# Reading a nanobody interface on an archaeal UMP kinase

How do you grip a patch of protein made largely of polar loops? This site on an archaeal UMP kinase mixes acidic side chains, a lysine, a tyrosine and exposed backbone. A binder has to displace water from these groups and offer hydrogen bonds in return.

The target: MKNNTVVYAVGGSVVQENLDQLQELTSALQSNRQVVVVTGAGDLNRYQAASSGNKGEKDLIGIKATRLHAQTVLTEMDETYGKIPETPEEIKEAASTGQNIVMGGLVPGYSTDAVAATVAELLDAKLYIATTVDGIYTDDPQSNQEAEKLDKINISRLINMVSGKNKPGKYSVIDESAARIIQRSKIQTLVFKAETENISSPEESSHTRIEFTEEE

The starting nanobody: QVQLQESGGGLVQAGGSLRLSCAASGTTIRNNNSGWYRQAPGKEREFVATIFRTGRTNYADSVKGRFTISRDNAKNTVYLQMNSLKPEDTAVYYCAVFEKPYGPLGEGDDYWGQGTQVTVSS

A model of the two together, with the target as the first chain:
Amino acid sequence: MKNNTVVYAVGGSVVQENLDQLQELTSALQSNRQVVVVTGAGDLNRYQAASSGNKGEKDLIGIKATRLHAQTVLTEMDETYGKIPETPEEIKEAASTGQNIVMGGLVPGYSTDAVAATVAELLDAKLYIATTVDGIYTDDPQSNQEAEKLDKINISRLINMVSGKNKPGKYSVIDESAARIIQRSKIQTLVFKAETENISSPEESSHTRIEFTEEE
Amino acid sequence: QVQLQESGGGLVQAGGSLRLSCAASGTTIRNNNSGWYRQAPGKEREFVATIFRTGRTNYADSVKGRFTISRDNAKNTVYLQMNSLKPEDTAVYYCAVFEKPYGPLGEGDDYWGQGTQVTVSS
Repeated sequence: MKNNTVVYAVGGSVVQENLDQLQELTSALQSNRQVVVVTGAGDLNRYQAASSGNKGEKDLIGIKATRLHAQTVLTEMDETYGKIPETPEEIKEAASTGQNIVMGGLVPGYSTDAVAATVAELLDAKLYIATTVDGIYTDDPQSNQEAEKLDKINISRLINMVSGKNKPGKYSVIDESAARIIQRSKIQTLVFKAETENISSPEESSHTRIEFTEEE
Repeated sequence: QVQLQESGGGLVQAGGSLRLSCAASGTTIRNNNSGWYRQAPGKEREFVATIFRTGRTNYADSVKGRFTISRDNAKNTVYLQMNSLKPEDTAVYYCAVFEKPYGPLGEGDDYWGQGTQVTVSS
């Protein structure tokens, strides 16, 4: 495995918003590093929600939706492994070829961000979460005018923010499963707004960085 | 049927050079990504170099600056020029071609050669 591999979690709405300009998105994702792109379902989660199946069956629909977006990105991205990996073993095999990878979800119960964190852990990679907001805030900026963007956040604070035990209906940019995977492997993680300028240069974007200092 | 035939391996002293060749049939080097991989005894197969259908290349850090991947599309052949060889480069070297999937199910396969031994004596 290459130590300079990066994993992008790209929300499904980001793919959908760029359907008219897919080449711009895929050009921003490509670099001299090995890149893994994990796409989300976006608005296609409506199909999952409309199903009368149990939660696992609904998540299988969601996984297919994420893979539709992954296939769309894959066809427009150069220098990629040609198959969408569907298992951790397939991810490692594809990564071992030195090619870029595009993929969606893996198993029921995992969000796209949790899948991306799992992949970053598996490959010893950095994690870039490209979402609809420019970082993590102290509180929900939609309901609290005094909420401020955090340039950095300790993982312990992030876990408190995303767990359900303190405040029902809690504001969250990243779900608890993703945060705990990031925590256990100390995955170097940036959260930023998914604009092509930011995607091409996440370290130079307005973002939140997750930190692991023991002073948390 | 896709076939990949490696050649050019052998025994060489440290500091020496070898050039590996991978002649492909049943697939087209021009249209697909190709690469070289190696496996030392008791170790997992590791990435060495990739040449993409675009012509861009990528290298493992351990070989960067010493190895060069190239291709000749007219001969349907991929090469690995290995300079400044070290004993730790000793391994079986495999070429691979990764066909881009087409069709409604994303059809396309990975093809691997049988390997060629490279031995670098100290």

Numbering is sequential along each chain, with no antibody scheme. All structures and binding effects here are computed rather than measured.

At the outset, the binder's CDR2 faces target Asp78 and Glu79, its CDR3 lies against Tyr81 and Gly82, and its framework meets Thr97 and Gly98. Each mutant makes one change to the running best and is compared with it.

## CDR3 and the surface around target Tyr81

What is the expected affinity change for P104L? Prediction: a large decrease.

Binder Pro104, in CDR3, has no steady contact with the target, yet the leucine mutant cannot be placed with confidence. Contacts don't explain this. Proline restricts the backbone, so it may help shape the loop.

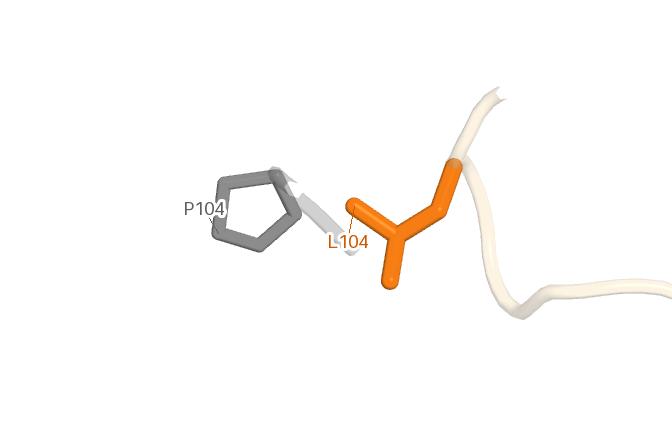
P104L laid onto the earlier design's pose, with the old side chain gray, the new one orange and no target residue (blue in these close-ups) near enough to draw. Each close-up shows one of several predicted models, with close polar atoms joined by dashes; the text counts only contacts that most of the models share.

Will the target be bound less tightly after D109N? Prediction: no, more tightly.

Binder Asp109 only grazes target Lys83, and asparagine makes no lasting contact. With no new bond to credit, the benefit may come from removing a charge in an acidic stretch of CDR3. D109N joins the running best.

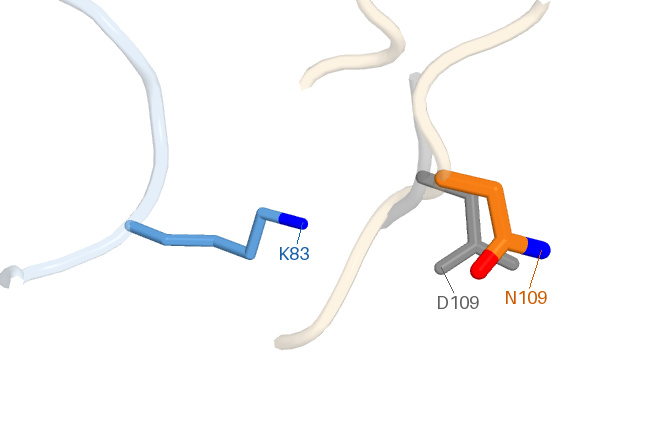
D109N with target Lys83.

Does F98Y improve binding? Prediction: no, it is a large regression.

Binder Phe98, at the base of CDR3, rests against target Tyr81, Thr97 and Gln99. Tyrosine adds only a hydroxyl, but leaves no reliable pose. The space may be closely fitted to phenylalanine.

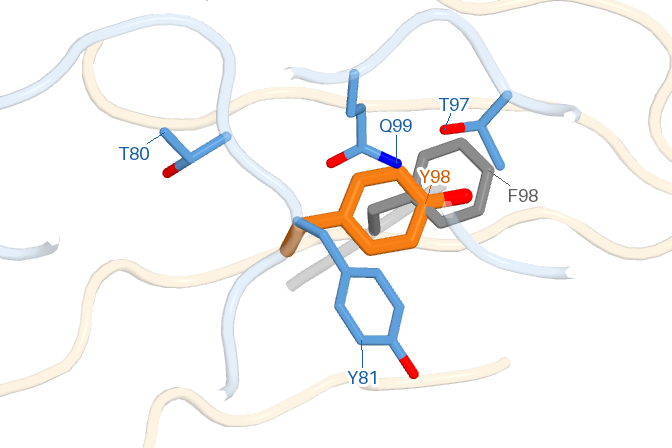
F98Y with target Thr80, Tyr81, Thr97 and Gln99.

How is affinity expected to respond to F98H? Prediction: it falls sharply.

Histidine offers the same target residues a smaller, more polar ring, and its placement is also uncertain. Aromatic character alone seems insufficient here.

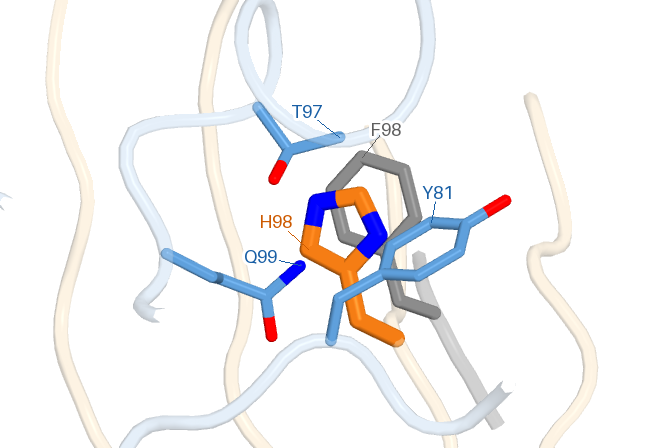
F98H with target Tyr81, Thr97 and Gln99.

Does D110E loosen the hold on the target? Prediction: no, it tightens it.

Aspartate and glutamate at this CDR3 position both lie against target Tyr81 and hydrogen-bond to it. The new bonds are elsewhere: binder Gly106 uses its backbone to reach target Gln71, and binder Gly108 pairs backbone to backbone with target Gly82. The extra methylene may let the loop settle while keeping its hold on the tyrosine. D110E is carried forward.

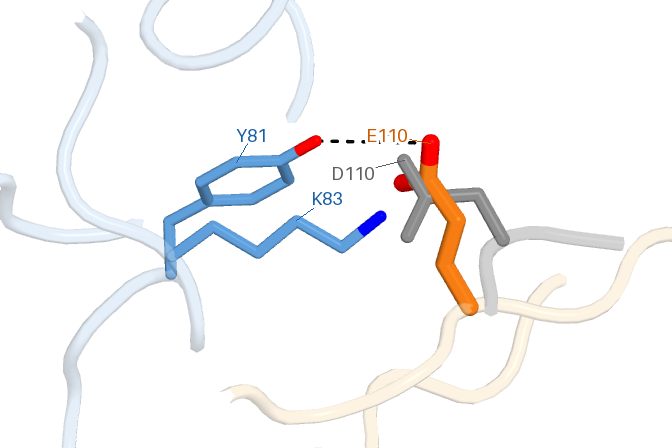
D110E with target Tyr81 and Lys83.

Is E107Q a step up in binding? Prediction: yes, an improvement.

Binder residue 107, in CDR3, leans on target Lys83 before and after, so the contacts leave the gain unexplained. An acid beside a lysine looks attractive, but this glutamate forms no salt bridge. A neutral amide of similar size may keep the fit at a lower cost in shed water. E107Q enters the running best.

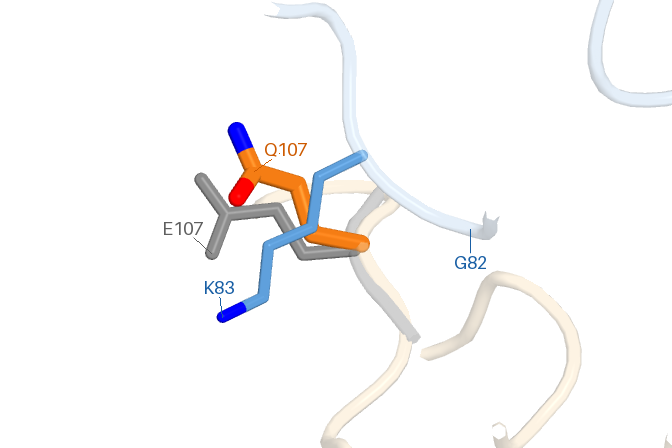
E107Q with target Gly82 and Lys83.

What should Q107P do to affinity? Prediction: lower it greatly.

Proline gives up the contact with target Lys83. Binder Pro101 also leaves target Leu74, and binder Arg53 loses its hydrogen bonds to the backbone of target Met77 and Asp78, although binder Lys100 gains one to Met77. A short, rigid residue probably reshapes the loop and disturbs its neighbors.

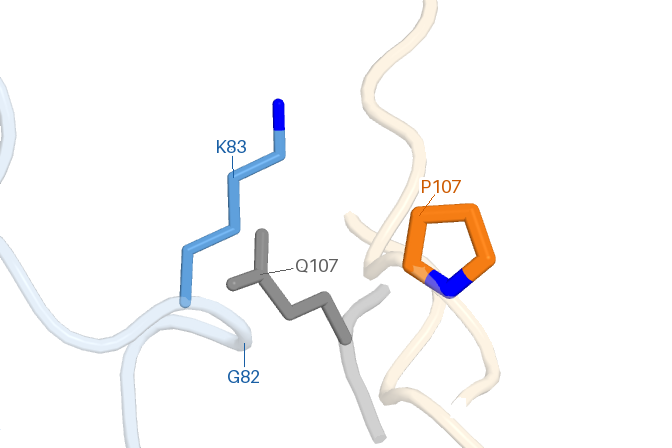
Q107P with target Gly82 and Lys83.

## CDR2 and CDR3 along target Met77 to Lys83

Will binding be weaker after R53T? Prediction: yes, weaker.

In CDR2, Arg53 lies against target Asp78 and bonds to the backbone of Met77 and Asp78. Threonine, presumably too short, keeps no steady contact, and binder Thr54 slips off Asp78. A new salt bridge from binder Glu110 to target Lys83 and a hydrogen bond from binder Asn58 to the target's Gly98 backbone do not compensate.

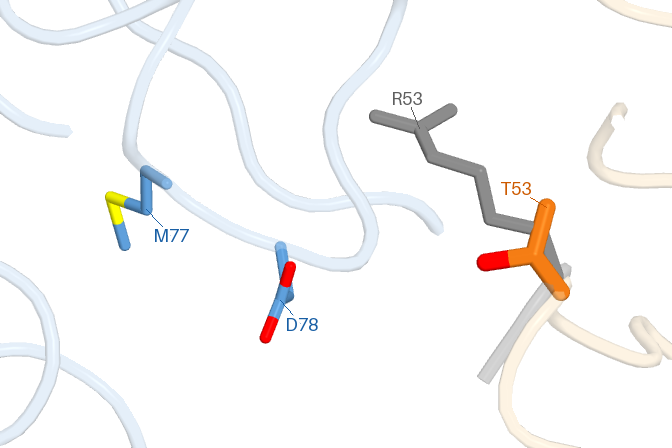
R53T with target Met77 and Asp78.

Does G108N make for better binding? Prediction: no, much worse.

Binder Gly108 trades its backbone bond with target Gly82 for asparagine's contact with Lys83. Binder Arg53 loses its bonds to the target backbone, and Phe98 parts from target Tyr81, while binder Lys100 bonds to the backbone of target Leu74 and Met77. The close approach of two backbones may depend on glycine's small size and flexibility.

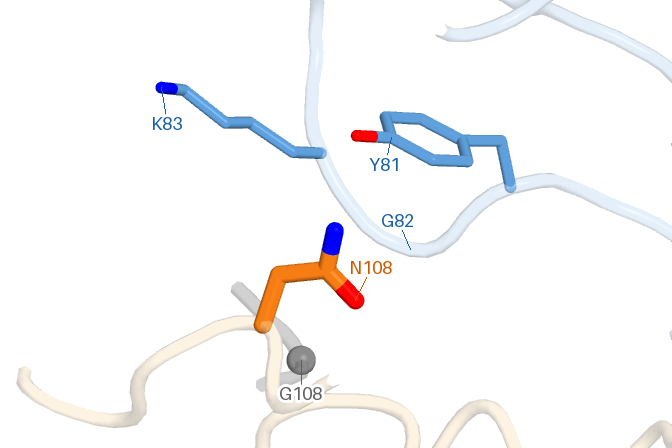
G108N with target Tyr81, Gly82 and Lys83.

Which way is affinity expected to move with P101S? Prediction: down.

Binder Pro101, in CDR3, sits against target Leu74 and Gly82, whereas serine just brushes Gly82. Binder Lys100 gains hydrogen bonds to target Leu74, Met77 and Thr80, but Arg53 lets go of Met77 and Asp78. Proline likely supplies both a nonpolar surface and useful stiffness.

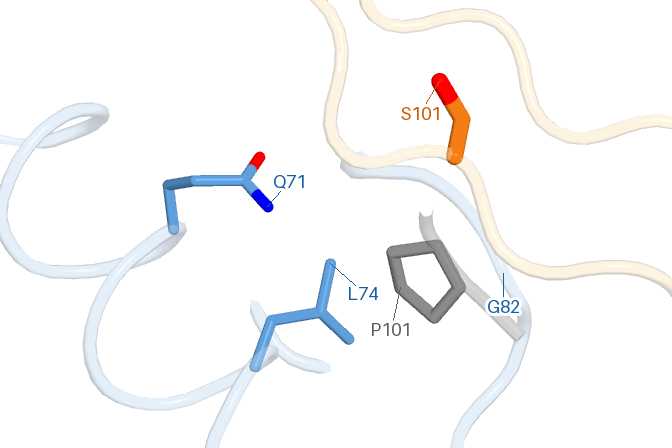
P101S with target Gln71, Leu74 and Gly82.

Is the target held less tightly after Q107R? Prediction: yes, far less tightly.

Arginine loses glutamine's contact with target Lys83, perhaps through its bulk and the repulsion of like charges. Again binder Lys100 engages the target backbone as Arg53 loses its bonds there, and Phe98 leaves target Tyr81. Across the residues tried at 107, medium length without charge appears to fit best.

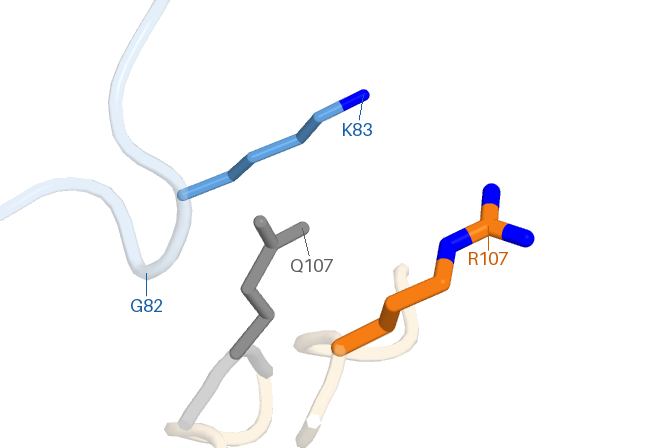
Q107R with target Gly82 and Lys83.

Does F98L improve on the running best? Prediction: no, binding is much poorer.

Leucine is nonpolar, like the phenylalanine that meets target Tyr81, Thr97 and Gln99, but yields no dependable pose. Together with tyrosine and histidine, this suggests a need for a flat, nonpolar ring of just this size.

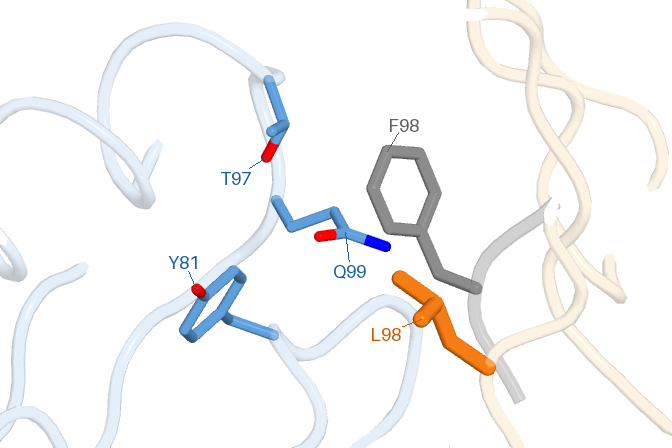
F98L with target Tyr81, Thr97 and Gln99.

What affinity change is expected from G108E? Prediction: a steep drop.

Glutamate replaces the glycine that pairs with target Gly82, and the complex becomes too uncertain to read contacts from. As with asparagine, a side chain may simply obstruct the backbone pairing.

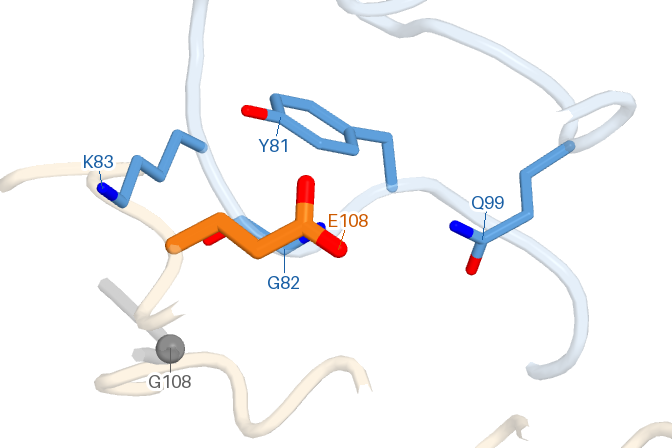
G108E laid onto the earlier design's pose, with target Tyr81, Gly82, Lys83 and Gln99.

## CDR1 and CDR2 beside target Gln99

Will N33Y weaken binding? Prediction: yes, greatly.

Binder Asn33, in CDR1, links two stretches of the target by hydrogen-bonding to the Thr80 backbone and to Gln99. With tyrosine, no trustworthy pose emerges. A bulky ring probably cannot reproduce the compact amide's two-way bonding.

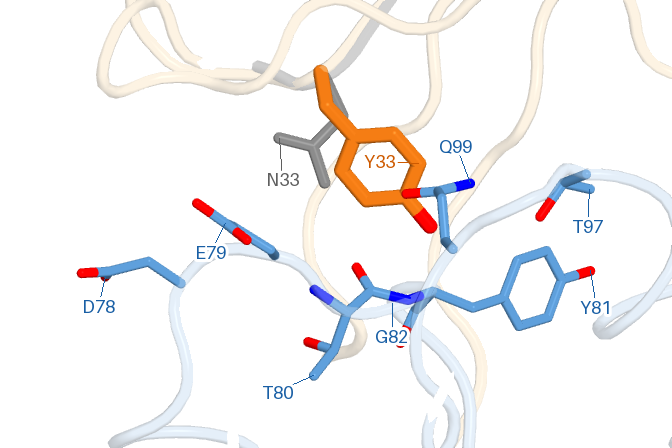
N33Y laid onto the earlier design's pose, with target Asp78 to Gly82, Thr97 and Gln99.

Does F52L bring an improvement in binding? Prediction: no, a large setback.

Binder Phe52, in CDR2, spans target Glu79 and Gln99, while leucine reaches only Glu79. Binder Thr50, Thr54 and Arg56 pick up contacts, but Arg53 loses its bond to target Met77. In the framework, Tyr37 loses its bond to target Thr97, and Phe47 leaves Gly98. The broad ring may keep the whole face aligned.

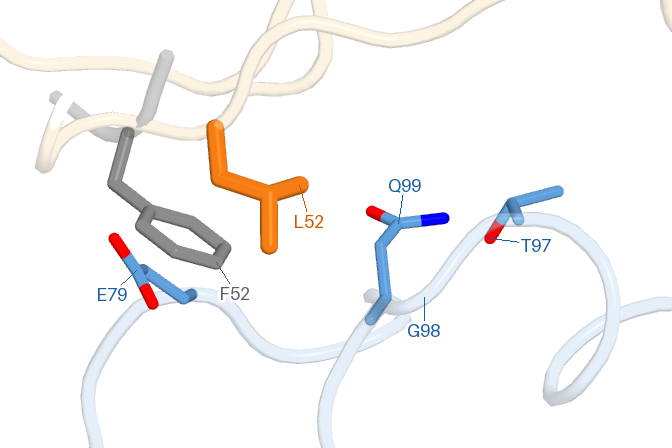
F52L with target Glu79, Thr97, Gly98 and Gln99.

## What this target wants

The best design carries E107Q/D109N/D110E. It is predicted to bind far better than the start, with moderate confidence in the modelled interface.

Its sequence: QVQLQESGGGLVQAGGSLRLSCAASGTTIRNNNSGWYRQAPGKEREFVATIFRTGRTNYADSVKGRFTISRDNAKNTVYLQMNSLKPEDTAVYYCAVFEKPYGPLGQGNEYWGQGTQVTVSS

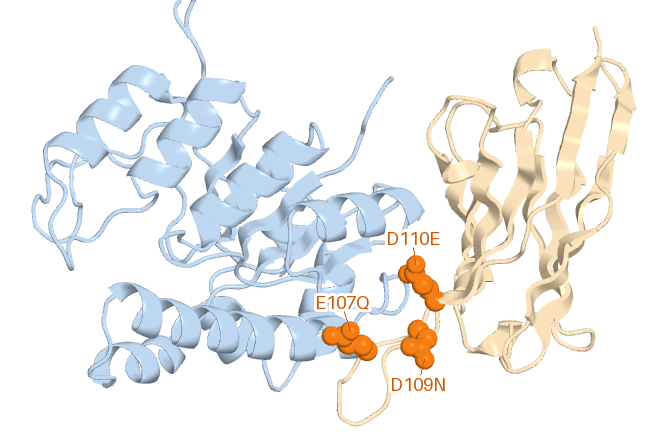
The final complex, with the target pale blue, the binder pale orange and side chains that differ from the start as orange spheres.

The predictions favor phenylalanine at binder positions 52 and 98, both resting on target Gln99. They also favor polar groups that reach the target's backbone: a compact amide at 33 and a long arginine at 53. Binder Tyr37, Phe47 and Thr50 hold target Thr97 and Gly98, while Thr54 and Arg56 hold Glu79, though changes at these positions are untested.

In CDR3, the predicted preferences are proline at 101 and 104, glycine at 108, neutral amides at 107 and 109, and glutamate at 110 to meet target Tyr81.

The predictions argue against replacing either phenylalanine, enlarging Asn33 or Gly108, shortening Arg53, or putting proline or arginine next to target Lys83 at position 107. They also counsel against chasing new hydrogen bonds at the expense of the existing fit.